# Antibody edits at the surface of a lipoyl-binding domain

The binder, an antibody Fv, covers a surface of strands and loops on a lipoyl-binding domain-containing protein from Chloroflexota. Small nonpolar side chains lie there among exposed backbone and charged groups. All structures and binding changes described here come from a computational model, and none has been measured.

Target sequence: MRVPVEMPRLGYDTEVGKIGNWTAKVGDTVTAGQPIGELETEKATVEFESPAAGTLVEIVHPAGAEVAVGTVIAFVEDGK

Starting Fv: VH: EVKLEESGGGLVQPGGSMKLSCAASGFDFGFLRMDWVRQSPEKGLEWVAEIQNKAFDYAIHYAESVKGRFTVSRDDSKSSVYLQMNSLRAEDTGIYYCSGPSQFYWGQGTLVTVSA VL: QVVLTQSPGIMSASPGEKVTITCSASSSVSDIYWFQQKPGTSPKLWIYSTSNLASGVPARFRGSGSGTSYSLTISRMEAEDAATYYCQQYGSSSVTFGGGTKLEIK

The predicted pose of the binder on its target:
Amino acid sequence: MRVPVEMPRLGYDTEVGKIGNWTAKVGDTVTAGQPIGELETEKATVEFESPAAGTLVEIVHPAGAEVAVGTVIAFVEDGK
Amino acid sequence: EVKLEESGGGLVQPGGSMKLSCAASGFDFGFLRMDWVRQSPEKGLEWVAEIQNKAFDYAIHYAESVKGRFTVSRDDSKSSVYLQMNSLRAEDTGIYYCSGPSQFYWGQGTLVTVSA
Amino acid sequence: QVVLTQSPGIMSASPGEKVTITCSASSSVSDIYWFQQKPGTSPKLWIYSTSNLASGVPARFRGSGSGTSYSLTISRMEAEDAATYYCQQYGSSSVTFGGGTKLEIK
């Protein structure tokens, strides 16, 4: 099944996040909890993780995109 | 296969309490953010609460309409999320769904009726 | 908090008609999600991130928009499209839904 990767909330008041970099690419095998990208914040770069083990099959928003917290930014296919 | 299954709904008097459960299968549950969403004829779909995974310290957010009365929790060892509802009011009547991630998956819902 | 206003609240369409349902936000939002619901069932994700069709959604559906103005369009109405459609946004500290549009077949 396709498991959505969500833009995470880093702070209570955060409304949007900015994708700084994808450290995995479409076609990569990933594990649950594996870092797959980095968020750009005012203070630091913060990693975000795959929610599932499987294959990264789609990147919905490229590096540089600003998206609302809680929206889908990628999909991992877990084969279930 | 993904499955979300809510339980625990029923009839309750105003001021009463009720605890809802949602059992999940087919996910690496410990890595997911989960939501509760309710639906009534009068208000339609209304987001109720979210609970984050361990990487985000299980951070919790509530809709203003339920803050102070409802408590969300999770048990990752049981792949379950819970909604404790206290001080129930007539306007809390509705079908309660657990959902996630990003409302891509929904359970069947469990009916909560708050009536004297 | 962002308020989503759907229009119309109820409409009817004949088979083959073009249908447009709108969702207006009280302030700018990044993306709109659309859900379809038939009586006695849970909502189903229909369109994600404004314009992407969820798995199994017929190609006659289209999502579009930006800022405060979004729409769901059906190029040619089919009987199976009769349902209630809800828009949803992620924002601030909460998720909000529109009030719904009930689409009926004539």
């Amino acid at each position: 099944m396709r498991v959505p990767v969500e833009m995470p909330r880093l702070g209570y008041d955060t409304e949007v996040g900015k994708i700084g970099n994808w450290t995995a690419k479409v076609g990569d095998t990933v594990t649950a909890g594996q870092p797959i990208g980095e968020l750009e914040t005012e203070k630091a770069t913060v990693e975000f993780e795959s929610p599932a083990a499987g294959t990264l099959v789609e990147i919905v928003h490229p590096a540089g995109a600003e998206v609302a917290v809680g929206t889908v930014i990628a999909f991992v296919e877990d084969g279930k | 296969e993904v499955k979300l299954e809510e339980s625990g709904g029923g009839l309750v008097q105003p001021g009463g309490s009720m605890k809802l459960s949602c059992a999940a299968s087919g996910f690496d549950f410990g890595f997911l953010r989960m939501d509760w969403v309710r639906q009534s004829p009068e208000k339609g779909l209304e987001w109720v609460a979210e609970i984050q995974n361990k990487a985000f310290d299980y951070a919790i957010h509530y809709a203003e309409s339920v803050k102070g009365r409802f408590t969300v929790s999770r048990d990752d060892s049981k792949s379950s999320v819970y909604l404790q509802m206290n001080s129930l009011r007539a306007e809390d009547t509705g079908i309660y769904y657990c959902s996630g991630p990003s409302q891509f998956y929904w359970g069947q819902g469990t009916l909560v009726t708050v009536s004297a | 908090q962002v308020v989503l206003t759907q229009s119309p609240g109820i409409m009817s369409a004949s088979p083959g008609e073009k249908v447009t349902i709108t969702c207006s936000a009280s302030s700018s939002v990044s993306d709109i999600y659309w859900f379809q619901q038939k009586p006695g069932t849970s909502p189903k994700l229909w369109i994600y991130s404004t314009s992407n069709l969820a798995s199994g959604v017929p190609a006659r559906f289209r999502g579009s928009g930006s800022g405060t103005s979004y729409s769901l369009t059906i190029s040619r109405m089919e009987a199976e499209d009769a349902a209630t459609y809800y828009c949803q946004q992620y924002g601030s500290s909460s998720v909000t839904f529109g009030g719904g549009t009930k689409l009926e077949i004539k």

Residues are numbered sequentially along each chain, without an antibody numbering scheme. Each design is compared with the baseline, the best design so far, which is initially the starting Fv.

## The heavy-chain loops and the target's N-terminal segment

Design 1 makes heavy-chain Phe31Arg in CDR-H1, replacing a ring that rests on target Ala32, Gly33 and Pro51. Predicted affinity falls sharply, and no reliable binding pose emerges. This patch of small nonpolar residues probably suits a flat ring better than a flexible, charged side chain.

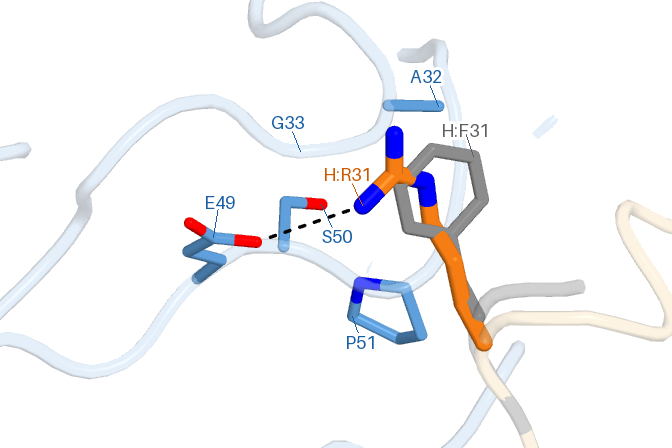
Heavy-chain Phe31Arg beside target Ala32, Gly33, Glu49 and Pro51, with the old side chain in gray, the new one in orange and target residues in blue. Throughout, dashed lines are the polar contacts of just the one model drawn; a bond that most other predictions lack is treated as absent in the text.

In design 2, heavy-chain Tyr105Phe removes the hydroxyl from a CDR-H3 residue that touches target Met1 and hydrogen-bonds to the backbone of Arg2. The edit is predicted to be tolerated, though it is not kept. Phenylalanine loses the bond but lies against target Met1 and Pro4, so ring packing may be sufficient here.

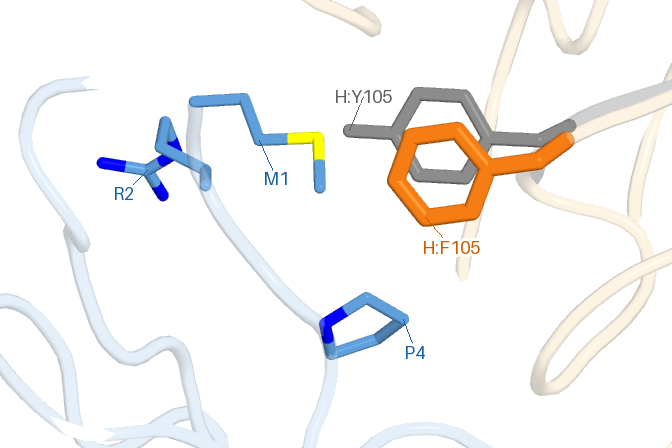
Heavy-chain Tyr105Phe with target Met1, Arg2 and Pro4.

Design 3 tests heavy-chain Phe31Met, again replacing the ring over target Ala32, Gly33 and Pro51. It is expected to be a weaker binder, and its pose is uncertain. Methionine is nonpolar, which suggests that the patch rewards a broad, rigid face as well as hydrophobicity.

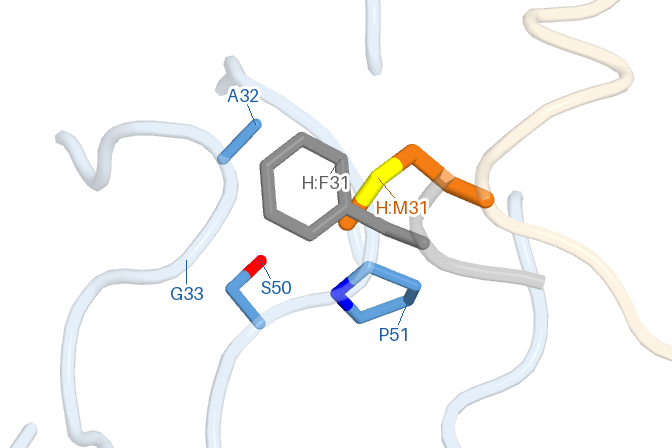
Heavy-chain Phe31Met near target Ala32, Gly33 and Pro51.

Design 4 combines heavy-chain Asp28Glu + Glu50Asp with light-chain Ser93Ala. In the baseline, Asp28 touches target Ala32 and hydrogen-bonds to the Ala53 backbone, Glu50 forms a salt bridge with target Arg9, and Ser93 only grazes that arginine.

Predicted affinity is essentially unchanged, and the baseline stands. Glu28 keeps only the Ala32 contact, the shorter Asp50 loses the salt bridge, and Ala93 stays marginal. A new hydrogen bond from heavy-chain His61 to target Arg9 may offset these losses.

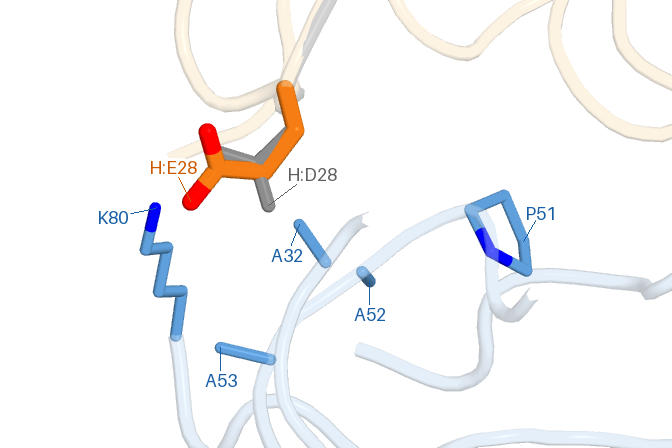
Heavy-chain Asp28Glu with target Ala32, Ala52 and Ala53.

Design 5 introduces heavy-chain Ser102Tyr in CDR-H3. The serine sits against target Glu6, hydrogen-bonding to it through both side chain and backbone, and also bonds to the backbone of target Gly70. The edit is predicted to be severely damaging, leaving no dependable pose. A bulky ring probably cannot fit where the loop approaches the target so closely.

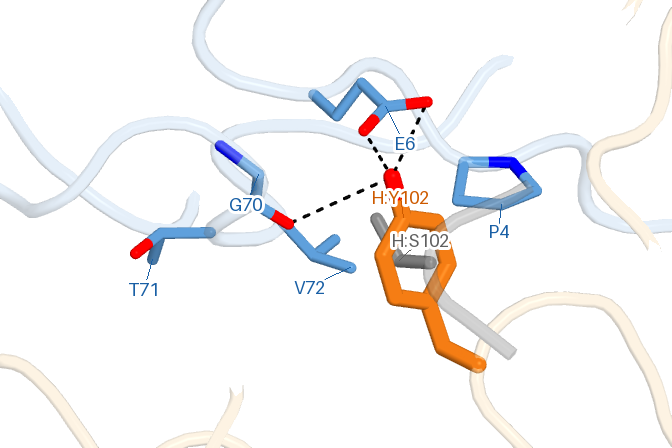
Heavy-chain Ser102Tyr among target Pro4, Glu6, Gly70 and Val72.

## The nonpolar patches around target Pro8 and Pro4

Design 6 carries heavy-chain Phe56Trp, at a CDR-H2 position that contacts target Pro8. Predicted affinity rises, and this design becomes the baseline. Tryptophan retains target Pro8 and reaches Leu10, so its larger ring likely covers nonpolar surface that phenylalanine leaves exposed.

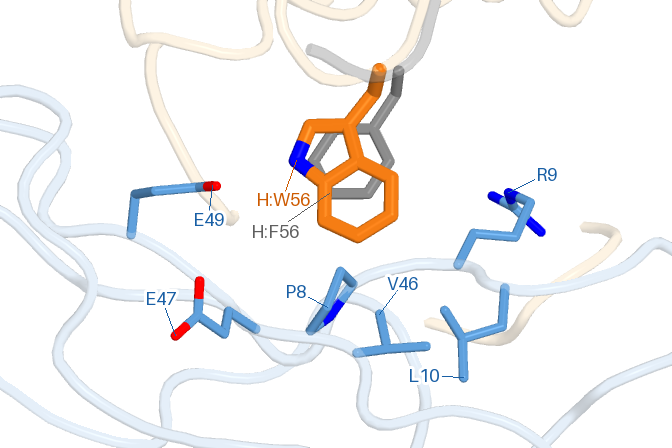
Heavy-chain Phe56Trp beside target Pro8, Leu10 and Val46.

In design 7, heavy-chain Phe104Val replaces a CDR-H3 ring lying against target Pro4, Val72 and Phe75. The edit is computed to be favorable and joins Trp56 in the baseline.

Valine touches only target Pro4, and light-chain Tyr48 loses contact with target Val72. Farther away, heavy-chain His61 regains target Tyr12 and light-chain Ser92 regains target Glu15, both contacts of the starting Fv. The smaller side chain may let the antibody settle more comfortably, although the local contacts alone do not explain the gain.

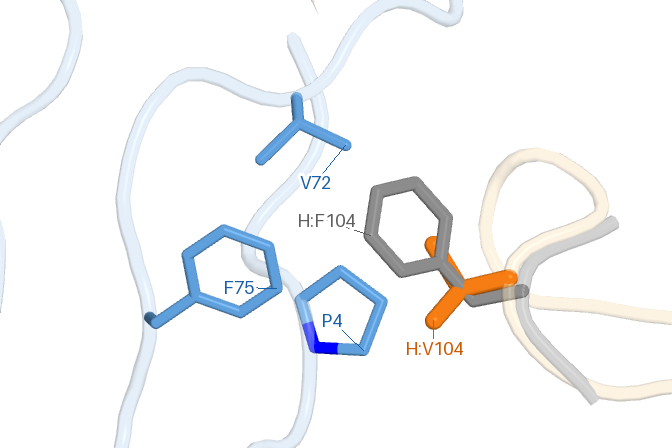
Heavy-chain Phe104Val with target Pro4, Val72 and Phe75.

Design 8 applies heavy-chain Phe31Asp + Trp56Ala + Ser102Arg. In this baseline, Phe31 covers target Ala32, Gly33 and Pro51, Trp56 covers target Pro8, Leu10 and Val46, and Ser102 bonds to target Glu6 and Gly70.

The variant is expected to be a far weaker binder, with no credible pose. Losing the aromatic rings and crowding the serine's site could each contribute, but their effects cannot be separated.

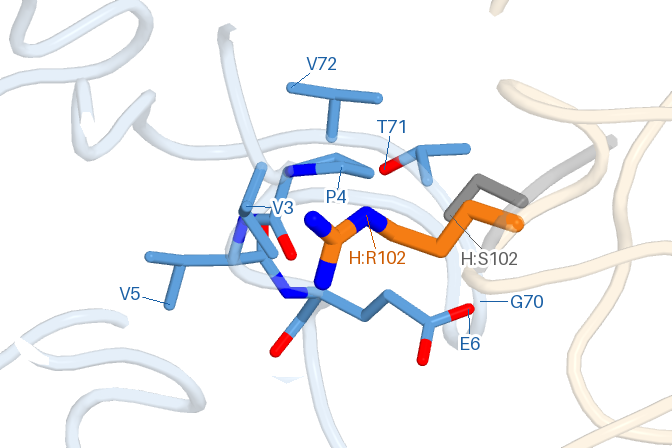
Heavy-chain Ser102Arg, laid onto the earlier design's pose, near target Pro4, Glu6 and Gly70.

## CDR-H1 and the interface rim

Design 9 joins heavy-chain Gly26Ala + Arg33Lys with light-chain Asn52Lys. Gly26 brushes target Met1, Asp78 and Lys80, Arg33 packs against target Glu6 and forms a salt bridge with it, and Asn52 has no consistent target contact.

The combination is predicted to be advantageous, and all three edits enter the baseline. Ala26 remains peripheral, Lys33 preserves the interactions with Glu6, and Lys52 reaches target Val60. Heavy-chain Tyr105 gains target Pro4, while heavy-chain Ser102 loses its side-chain bond to Glu6. The added packing may account for the improvement, but no single edit can be credited.

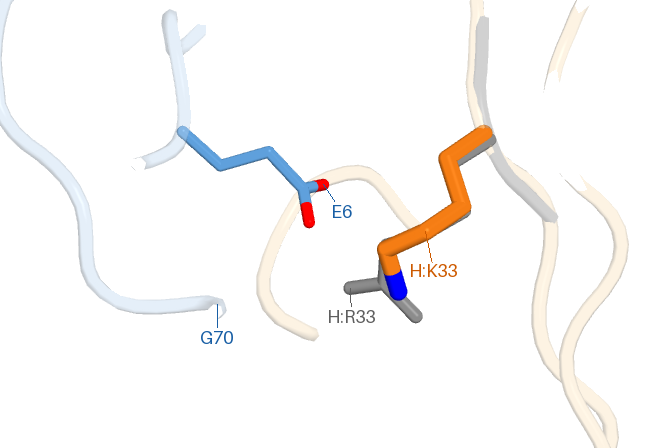
Heavy-chain Arg33Lys beside target Glu6 and Gly70.

Design 10 makes heavy-chain Asp28Glu alone, lengthening the side chain that touches target Ala32 and bonds to the Ala53 backbone. The edit is computed to be neutral and is not retained. As in design 4, the Ala32 contact persists, the backbone bond disappears, and heavy-chain His61 bonds to target Arg9. The bond to Ala53 thus appears dispensable or readily compensated.

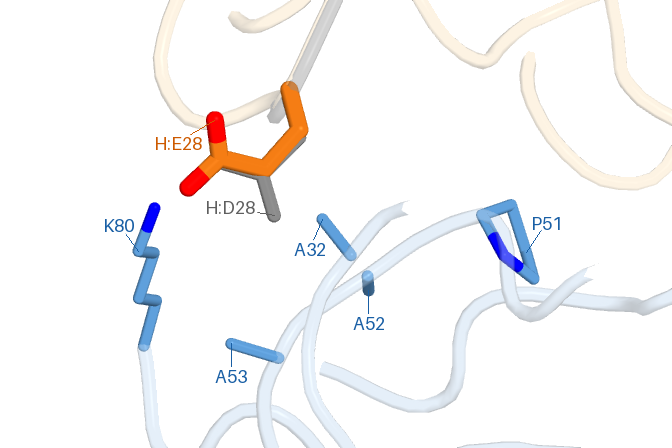
Heavy-chain Asp28Glu near target Ala32, Pro51 and Ala53.

Design 11 introduces heavy-chain Gly30Ser, at a CDR-H1 position without steady target contact. Predicted affinity stays about level, so the baseline keeps glycine. Serine does not engage the target either, which probably explains the indifference.

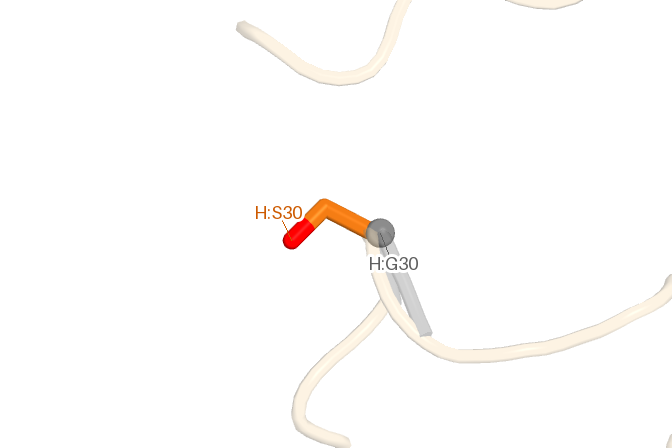
Heavy-chain Gly30Ser, with no target residue close enough to be drawn.

In design 12, heavy-chain Leu32Arg replaces a residue that only skims target Val3 and Pro51. The change is computed to be strongly unfavorable.

Arginine packs against target Val3 and forms a salt bridge with Asp78, and heavy-chain Asp28 gains target Ala52. However, heavy-chain Phe27 loses target Met1, and heavy-chain Tyr105 no longer packs on target Arg2. The long, charged side chain may disturb the loop and its hold on the target's N-terminus, at a cost the salt bridge cannot repay.

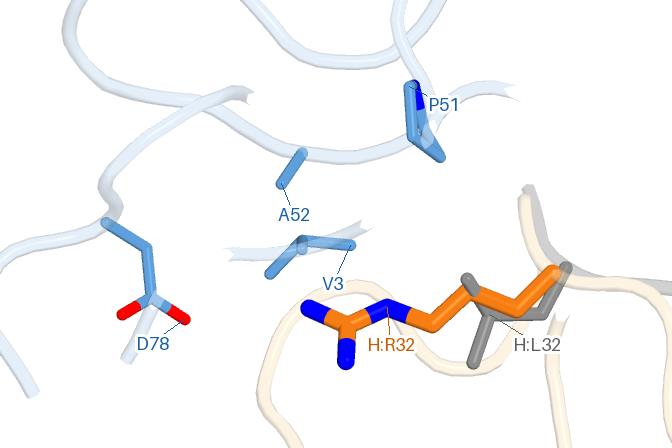
Heavy-chain Leu32Arg with target Val3, Pro51 and Asp78.

## The light-chain tyrosines and the heavy-chain loops

Design 13 combines heavy-chain Tyr105Phe with light-chain Ser30Thr + Tyr90Lys. Tyr105 lies against target Met1, Arg2 and Pro4 and bonds to the Arg2 backbone. Ser30 grazes target Ala68, and Tyr90 rests on target Gly70 and Thr71.

Predicted affinity falls steeply, and the pose cannot be assigned reliably. Since Tyr105Phe is tolerated on an earlier baseline and Ser30 is peripheral, replacing the Tyr90 ring with a charge is the likeliest cause, though no design isolates it.

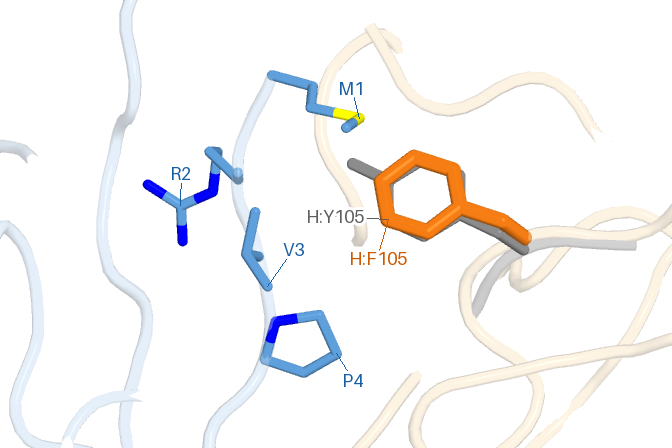
Heavy-chain Tyr105Phe, laid onto the earlier design's pose, beside target Met1, Arg2 and Pro4.

Design 14 makes light-chain Tyr33Phe in CDR-L1, where tyrosine packs against target Thr71 and Val72 and bonds to the Val72 backbone. The edit is predicted to be tolerated, and the baseline is unchanged. Phenylalanine keeps only the packing on Val72. New hydrogen bonds, from heavy-chain Trp56 to target Glu49 and from light-chain Tyr48 to target Arg2, may make up for the missing hydroxyl.

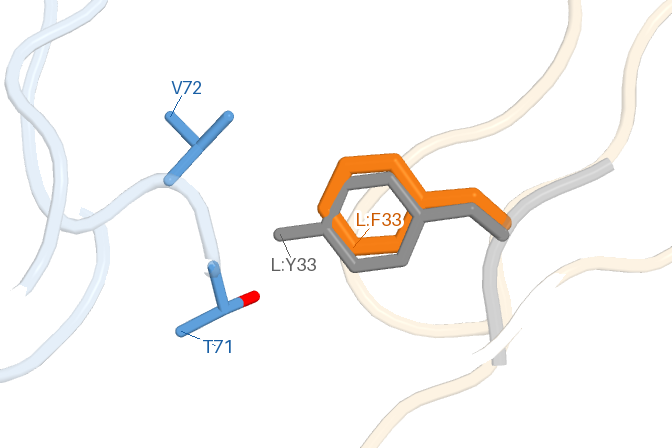
Light-chain Tyr33Phe with target Thr71 and Val72.

Design 15 carries heavy-chain Phe27Ile + Phe31Arg and light-chain Tyr33Thr. Phe27 contacts target Met1, Phe31 covers target Ala32, Gly33 and Pro51, and Tyr33 engages target Thr71 and Val72. This design is expected to be a weaker binder.

Ile27 shifts to target Lys80, and Thr33 loses steady contact. Arg31 finds a position here, touching target Ala32 and Pro51 and forming a salt bridge with Glu49. Heavy-chain Ser102 gains bonds to target Glu6 and the Val72 backbone, and light-chain Tyr48 bonds to target Arg2. Meanwhile, heavy-chain Asp28 loses its contacts and heavy-chain Tyr105 stops packing on Arg2. The new polar interactions apparently do not replace the aromatic packing, although the loss cannot be assigned to one edit.

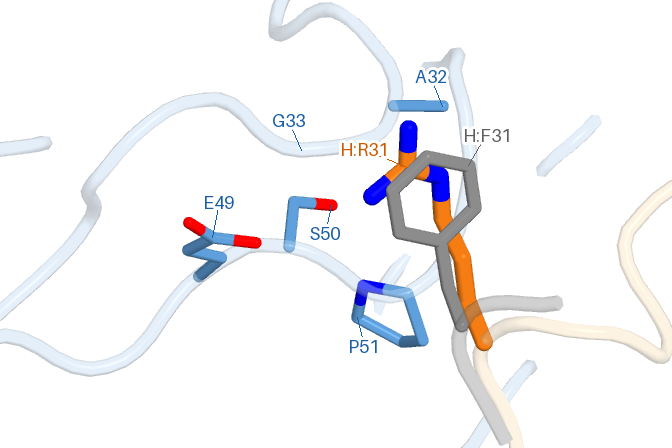
Heavy-chain Phe31Arg near target Ala32, Glu49 and Pro51.

Design 16 applies heavy-chain Ser102Tyr to the current baseline, where serine bonds through its backbone to target Glu6 and also bonds to the Gly70 backbone. The edit is again predicted to be highly damaging, with no trustworthy pose. Because the serine's side-chain bond to Glu6 is already absent, crowding is the more plausible explanation.

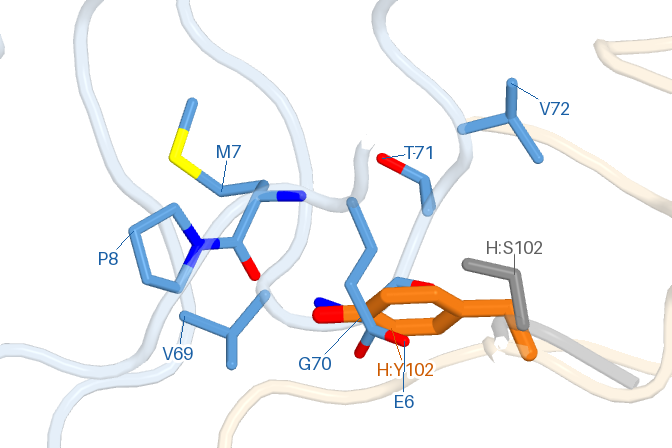
Heavy-chain Ser102Tyr, laid onto the earlier design's pose, among target Glu6, Gly70, Thr71 and Val72.

In design 17, heavy-chain Pro101Ile replaces the CDR-H3 proline that lies against target Pro4 and Glu6. Predicted affinity falls markedly, and no convincing pose is found. Proline probably supplies both a compact surface and a backbone constraint that positions neighboring Ser102, neither of which isoleucine would reproduce.

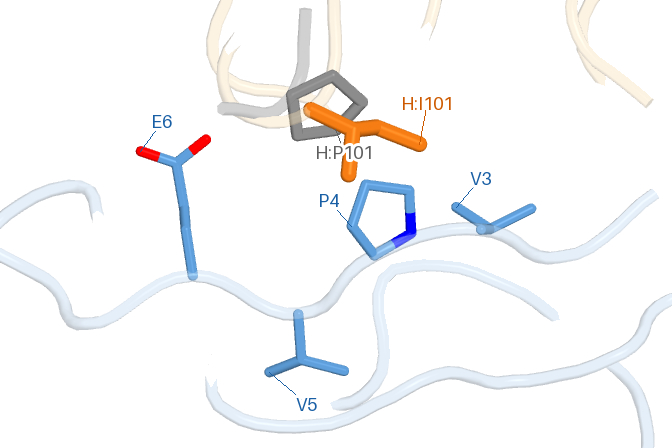
Heavy-chain Pro101Ile, laid onto the earlier design's pose, beside target Val3, Pro4 and Glu6.

## The interface as a whole

The best design overall is design 9, with heavy-chain Gly26Ala + Arg33Lys + Phe56Trp + Phe104Val and light-chain Asn52Lys. It is expected to be a much stronger binder than the starting Fv, and its interface is modelled with confidence.

Final Fv: VH: EVKLEESGGGLVQPGGSMKLSCAASAFDFGFLKMDWVRQSPEKGLEWVAEIQNKAWDYAIHYAESVKGRFTVSRDDSKSSVYLQMNSLRAEDTGIYYCSGPSQVYWGQGTLVTVSA VL: QVVLTQSPGIMSASPGEKVTITCSASSSVSDIYWFQQKPGTSPKLWIYSTSKLASGVPARFRGSGSGTSYSLTISRMEAEDAATYYCQQYGSSSVTFGGGTKLEIK

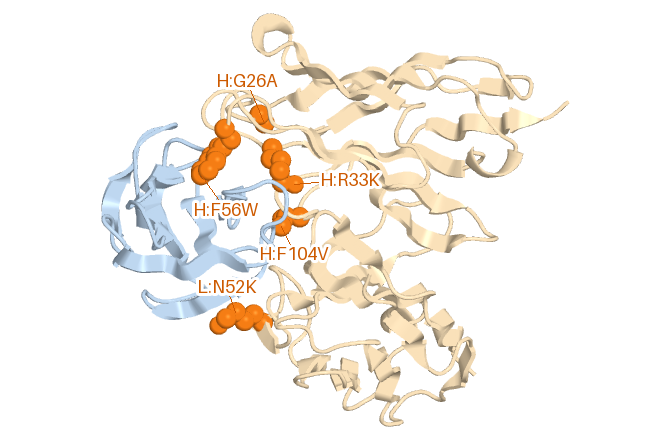
The whole final complex, with the target in pale blue, the binder in pale orange and the side chains that differ from the start as orange spheres.

The predictions favor aromatic cover for this target's nonpolar patches: phenylalanine at heavy-chain 31 over target Ala32, Gly33 and Pro51, and tryptophan at heavy-chain 56 over target Pro8 and Leu10. Around target Pro4, Glu6 and Gly70, they favor a compact CDR-H3, with heavy-chain Pro101, Ser102 and Val104.

Every baseline also keeps a positive charge at heavy-chain 33 facing target Glu6. Rings at heavy-chain 105 and light-chain 33 and 90 complete the interface, and the first two can each lose their hydroxyl at little predicted cost. Heavy-chain 28 and 30 accept conservative changes.

The predictions argue against bulk at heavy-chain 102, replacing the proline at heavy-chain 101, and arginine at heavy-chain 31 or 32. On this surface, a new salt bridge is not expected to compensate for disrupted packing.